User: The target is an RVT_3 domain-containing protein from Cephalotus follicularis: MPGEGKLNYDGAVYRNGSCSEAGWVFRDCEDVFIAATNLRIVPQKDPPTTEALAIYYGILRGKRRGYHCLIVESDAWVIVEAIKNSDPCAAAYGNIIDDIRELKMEFEICVFRYISKEDNNLAHITTSFVKESIVE

The starting minibinder is: LNEERELEILIEDGKIIFTVTSDETIALSFDVKEGTMYLIKPNGEEIEATKEQIEEFKRLLREILESGGIDFSILIDFIVSLAQ

The two are predicted to dock like this:
Amino acid sequence: MPGEGKLNYDGAVYRNGSCSEAGWVFRDCEDVFIAATNLRIVPQKDPPTTEALAIYYGILRGKRRGYHCLIVESDAWVIVEAIKNSDPCAAAYGNIIDDIRELKMEFEICVFRYISKEDNNLAHITTSFVKESIVE
Amino acid sequence: LNEERELEILIEDGKIIFTVTSDETIALSFDVKEGTMYLIKPNGEEIEATKEQIEEFKRLLREILESGGIDFSILIDFIVSLAQ
């Protein structure tokens, strides 16, 4: 359906790196690939902060793509529960959680759904067609 | 200083399009059926990639896929280098 999307995200922090990385895959509600994006986050952030930023930028990208309804699939229980919970978040990334909560309100529907880490392999989701067509 | 480079991968009409956006936009279009690859420069000029460039691109992509990571920096650097 137009205006409906599903988002998978991940964040990465590399030892001795100067930046964090965030990645996103958008699919429609039937799991057909739409787009993948990647962004460098400078300066490097710790892993929980990188993940929070990945969520924020992912939802923002969904908004910019014109989605009114967005399902965010996440393998990160702790940060998803922090977003859902109305209580103030005291962690270092708490201001990002606040920003995510505000951004969610701009959608008709923006919900988080837990998935296993095995099912959240962005490289696999992004590249199964690419791999079969280009690499193999 | 925040150096934002974005890579977008789209599948469209039998092609896989890799778009790098920063100050300018560079695209790499791979035709799945023909096995050819074109670089699309910011000015709109299209340059057919050599066989050697295609094989290097495939090698870099394979390395990223085998790592299981989301770091496409090496691929972005490769695409940018083709435009120079």

Where do they meet?

Reply: A binder strand pairs with the target strand around A36 and N38, a binder helix lies against the target's C-terminal helix, and a binder loop reaches the pocket around target G11, A22 and L122. All structures and effects are computed, not measured, with each effect coming from a comparison of predicted interfaces. Swaps are in the binder, and the residues they contact are the target's. Each trial is compared with the parent sequence, the best design so far.

User: What about I to L at position 9 and F to Y at position 30? I9 pairs with A36 through the backbone, and F30 rests on I134.

Reply: The pair is predicted to be harmless, though its pose is uncertain. Without a gain, the parent sequence stays.

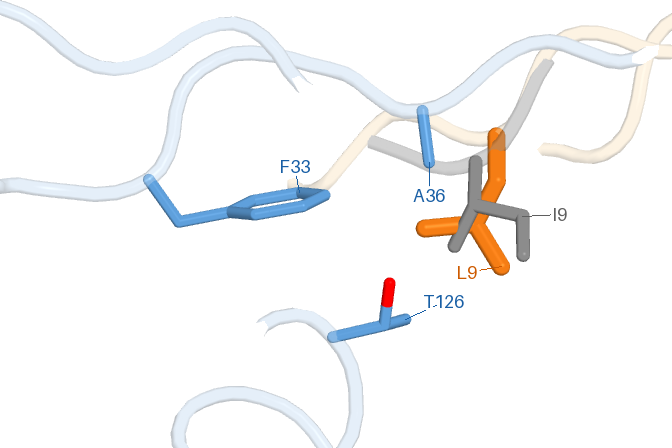
I to L at position 9 near target F33, A36 and T126, with old side chains gray, new ones orange and target residues blue. Only one of the repeated predictions is pictured each time, with dashes for its possible hydrogen bonds; the text follows the consensus of the predictions, so the two can differ.

User: And E to V at position 4, which grazes L39, with F to L at position 30?

Reply: Predicted binding is about unchanged. V4 still grazes L39, while binder L30, I16, F18 and K58 all lose touch with I134, so that packing seems dispensable here.

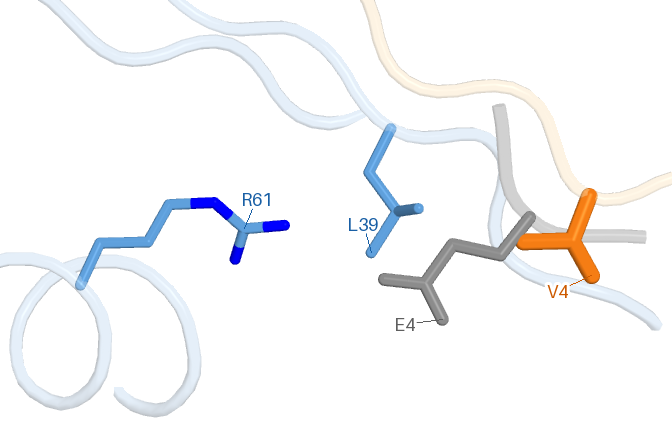
E to V at position 4, with target L39 and R61.

User: G69 and S73 only brush A123 and E21. What about G to A at position 69 and S to W at position 73?

Reply: These are predicted to be harmless. W73 hydrogen-bonds to E21 and lies against R40, but binder I70 loses E21, perhaps offsetting that.

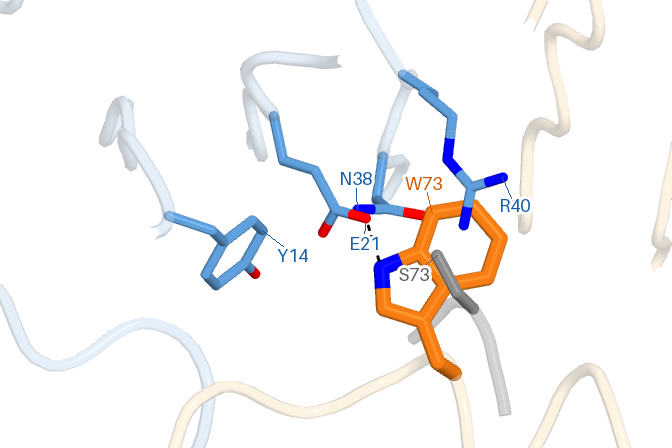
S to W at position 73, with target E21 and R40.

User: Next is L to F at position 1 and E to L at position 8. L1 has no lasting contact, and E8 touches T37 and salt-bridges R65.

Reply: No real change is predicted. F1 reaches L53 and Y57, and L8 keeps T37. Either the bridge is expendable here or the new packing compensates.

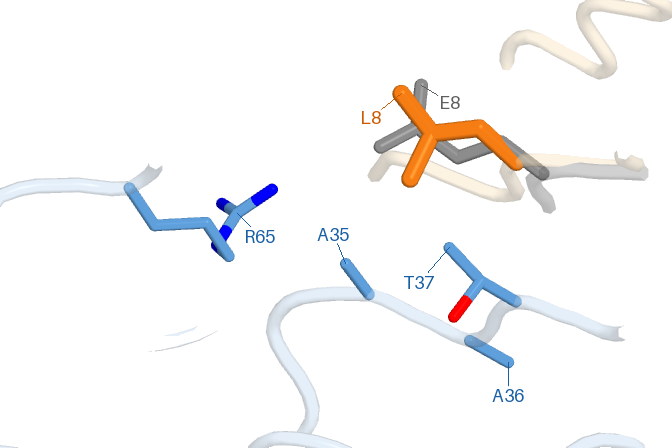
E to L at position 8, with target T37 and R65.

User: What of E to V at position 4, beside L39, and I to K at position 9, opposite A36?

Reply: They are predicted to impair binding, and no reliable pose emerges. V4 is tolerated earlier, so a charge at position 9 is the likelier cause.

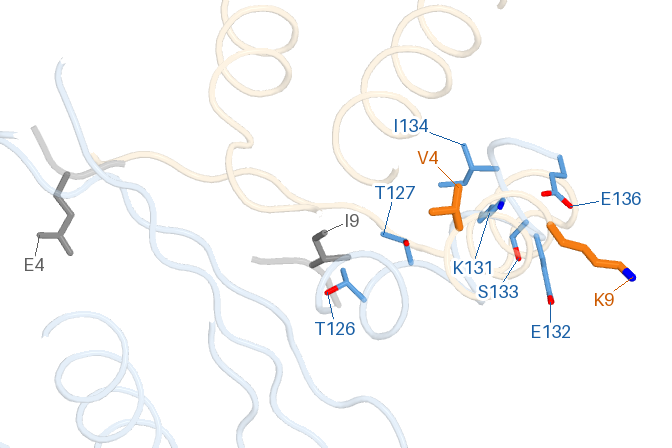
I to K at position 9 and E to V at position 4, overlaid on the parent pose, with target T126, K131 and I134.

User: Consider E to Q at position 3, E to M at position 4, E to P at position 6 and L to I at position 61. E3 grazes R40 and V42, E4 grazes L39, E6 salt-bridges R61, and L61 touches V130, I134 and V135.

Reply: The set is predicted to be harmful, with an uncertain pose. Proline may disturb the strand as well as removing the bridge, but no swap is isolated.

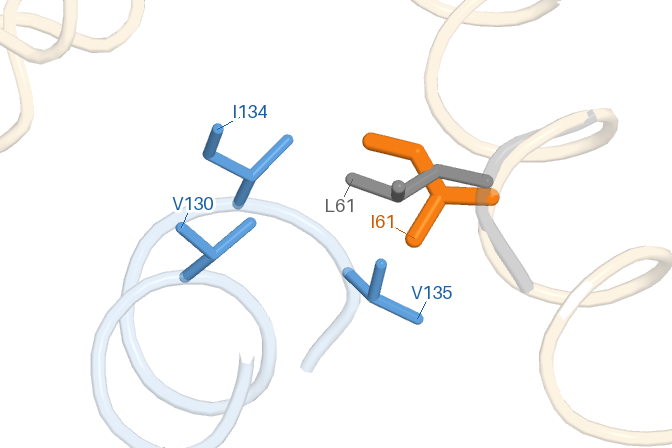
L to I at position 61, overlaid on the parent pose, with target V130, I134 and V135.

User: And E to R at position 6, facing R61, with L to I at position 65, which touches A123, T127 and K131?

Reply: Despite the charge reversal, predicted binding holds about level. The pose is too doubtful to say why.

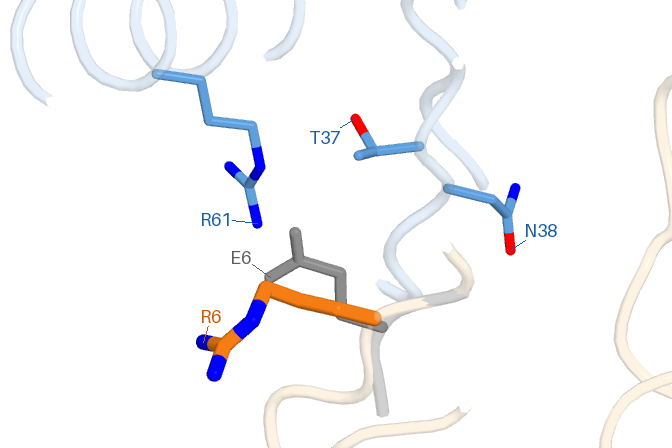
E to R at position 6, overlaid on the parent pose, with target T37 and R61.

User: What about L to V at position 1, which has no stable partner, and L to Y at position 65, by T127 and K131?

Reply: They are predicted to be harmless. V1 stays free, while Y65 hydrogen-bonds to H124 and touches T127, S128 and K131. This spot apparently accepts a polar group.

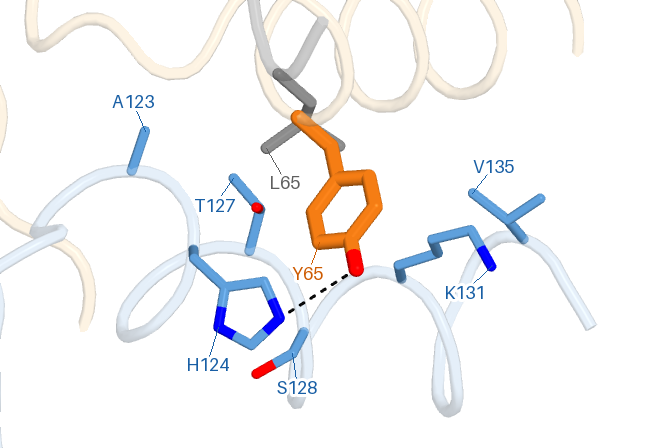
L to Y at position 65, with target H124, T127 and K131.

User: Take I to R at position 9, R to K at position 62, L to K at position 65 and I to S at position 70. I9 pairs with A36, R62 touches V135, L65 meets K131, and I70 fills the pocket.

Reply: Together they are predicted to impair binding, with no trustworthy pose. Serine may underfill the pocket, K65 may repel K131, and position 9 is again charged.

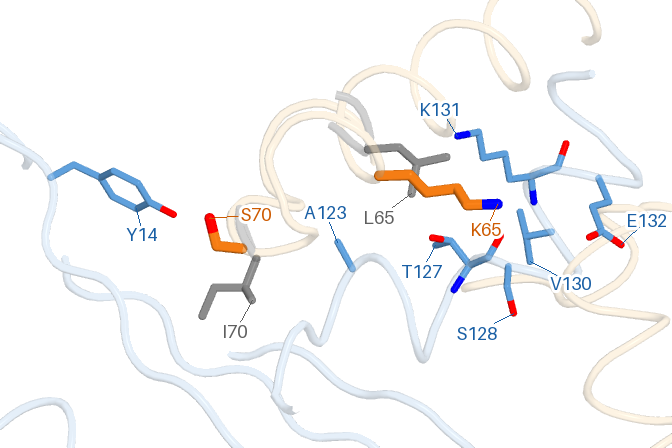
I to S at position 70 and L to K at position 65, overlaid on the parent pose, with target Y14, T127 and K131.

User: How about V to I at position 32, on S133, and L to E at position 65, on A123, T127 and K131?

Reply: This pair is predicted to improve binding and becomes the parent sequence. I32 keeps S133, while E65 still touches T127 and salt-bridges K131. The complementary charge plausibly helps, though I32 may contribute.

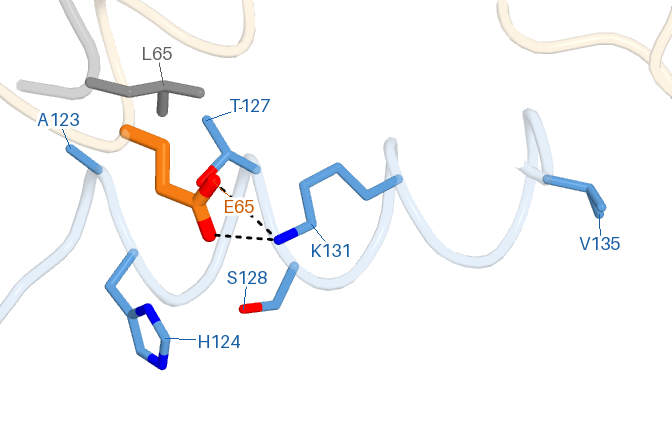
L to E at position 65, with target T127 and K131.

User: Now F to Y at position 30, L to M at position 61, I to L at position 70 and F to Y at position 72? F30 touches I134, L61 touches V130, I70 occupies the pocket, and F72 meets N38 and T126.

Reply: The combination is predicted to be helpful, and all four carry forward. Y30 keeps I134, and M61 spans T127 and V130. L70 stays in the pocket but leaves A12, and Y72 keeps only N38. Subtly better fit may explain it, but the credit is shared.

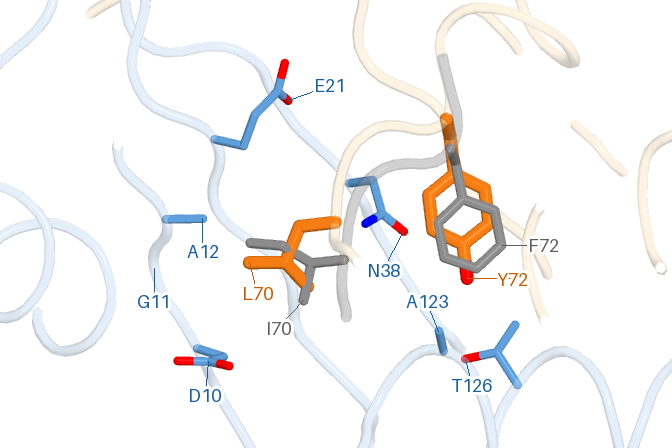
I to L at position 70 and F to Y at position 72, with target G11, N38 and T126.

User: What about N to M at position 2, which skims R40, I41 and V42, and E to L at position 8, bridged to R65?

Reply: They are predicted to impair binding severely, leaving the pose unresolved. L8 is tolerated in an earlier background, so the lost bridge alone is a doubtful explanation.

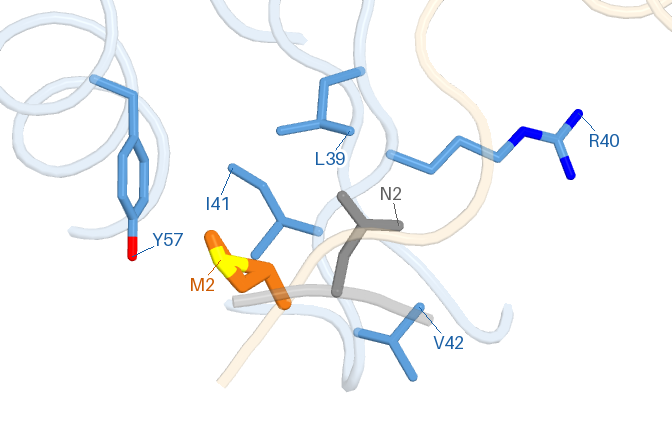
N to M at position 2, with target R40, I41 and V42.

User: Consider E to V at position 4, Y to H at position 30, K to N at position 58 and M to L at position 61. E4 now salt-bridges R40, Y30 and K58 touch I134, and M61 covers T127 and V130.

Reply: The set is predicted to be very harmful. V4 touches L39 without the bridge, H30 keeps I134, N58 hardly reaches it, and L61 loses T127. These losses probably add up.

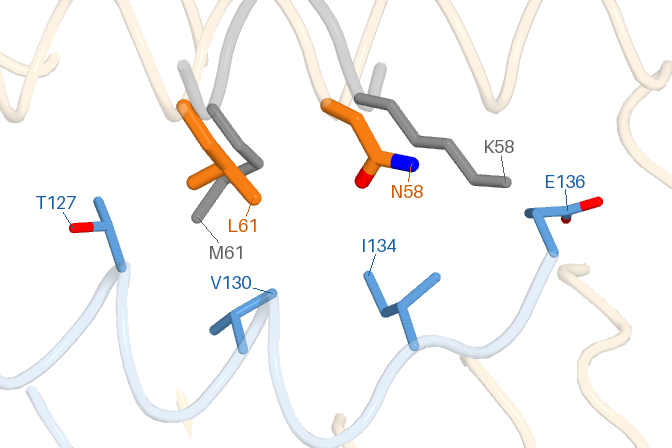
M to L at position 61 and K to N at position 58, with target T127, V130 and I134.

User: And K to I at position 58, on I134, with L to I at position 70, in the pocket?

Reply: These are predicted to impair binding. I58 adds V135 and I70 regains A12, but binder E4 loses its bridge and binder R62 nears K131. Less favorable charge pairing may outweigh the packing.

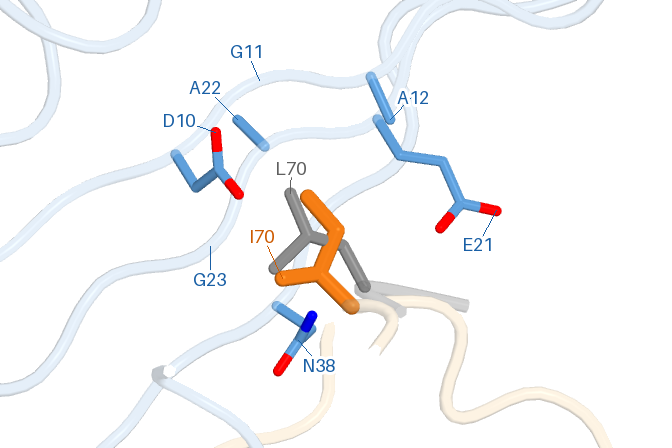
L to I at position 70, with target G11, A12 and A22.

User: What of E to R at position 3, L to F at position 7, I to V at position 9 and L to F at position 70? E3 is free, L7 and I9 pair with N38 and A36, and L70 sits in the pocket, its backbone bonded to N38.

Reply: The group is predicted to be harmful. R3 stays free and the strand pairing survives. F70 reaches G23 but loses L122 and the N38 bond, suggesting the ring displaces the loop.

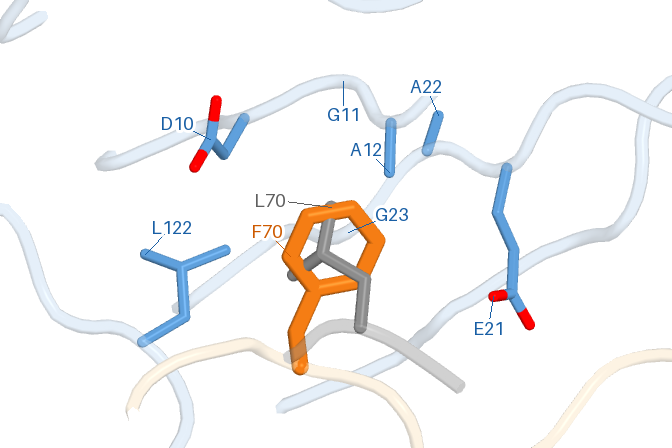
L to F at position 70, with target A22, G23 and L122.

User: How about Y to M at position 30, on I134, and L to Y at position 70, in the pocket?

Reply: They are predicted to impair binding greatly. Y70 hydrogen-bonds to the A12 and E21 backbones but loses the N38 bond. M30 keeps I134, while binder F57 and K58 lose it. Poorer fit at either site could be responsible.

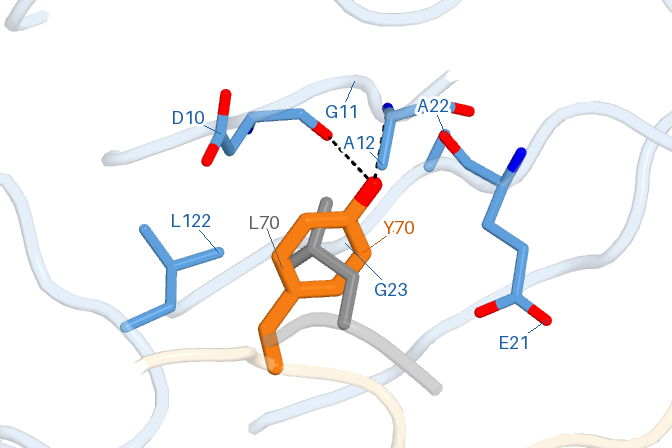
L to Y at position 70, with target A12, E21 and G23.

User: And Y to L at position 30, on I134, with Y to F at position 72, on N38?

Reply: This pair is predicted to be strongly harmful. L30 keeps I134 and F72 adds A123 and T126, so the contacts don't explain it. Both residues are tolerated earlier, so background seems to matter.

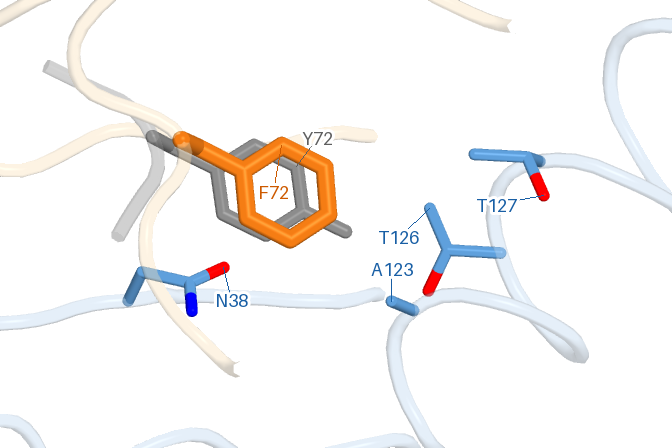
Y to F at position 72, with target N38, A123 and T126.

User: What about E to D at position 8, bridged to R65, and F to R at position 18, on V130?

Reply: They are predicted to impair binding sharply, with no dependable pose. Aspartate may fall short of R65, and arginine probably suits the nonpolar patch poorly.

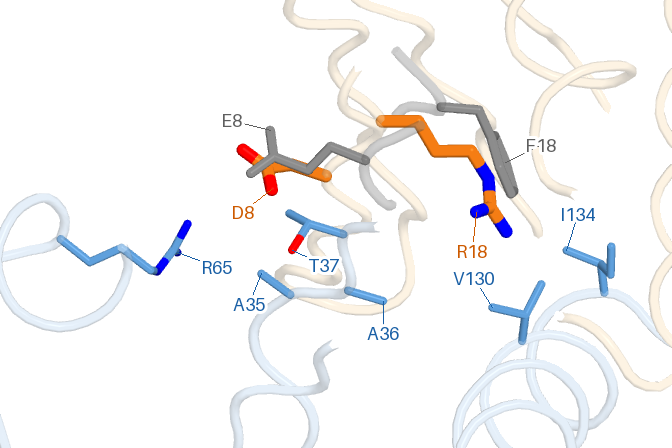
E to D at position 8 and F to R at position 18, with target R65 and V130.

User: And L to A at position 10, on A35, with I to P at position 11, on F129?

Reply: The pair is predicted to improve binding, so both are kept. A10 retains A35, and P11 touches F33 as well as F129. Its ring may nestle against those aromatics and stiffen the strand's end, though neither swap is tested alone.

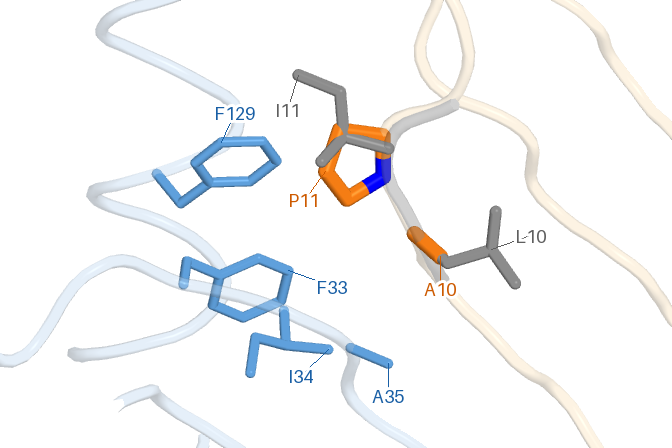
I to P at position 11 and L to A at position 10, with target F33, A35 and F129.

User: Which design is best overall, and what does this target want?

Reply: The one with A10, P11, Y30, I32, M61, E65, L70 and Y72 has a confident pose and is predicted to bind far better than the start: LNEERELEIAPEDGKIIFTVTSDETIALSYDIKEGTMYLIKPNGEEIEATKEQIEEFKRLMREIEESGGLDYSILIDFIVSLAQ

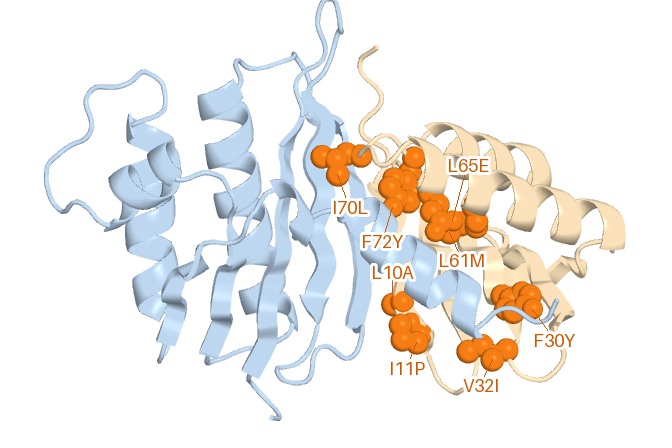
The final complex, with the target pale blue, the binder pale orange and changed side chains as orange spheres.

The predictions favor a strand paired with target N38 and A36 through binder positions 7 and 9, nonpolar at 9 and ending in compact A10 and P11. Along the target helix, they favor nonpolar binder I16, F18, I32 and M61, plus Y30 and K58, which here touch target I134 and hydrogen-bond to the backbone of target V135. Glutamates at 6, 8 and 65 complement target R61, R65 and K131, although the first two are sometimes replaceable. The pocket appears to suit leucine at 70, with tyrosine nearby at 72.

They disfavor variants with positive charge at 9 or 18, proline at 6, serine or an aromatic at 70, or a replacement for Y30 once it is established. Because swaps always come in groups, these preferences remain inferences.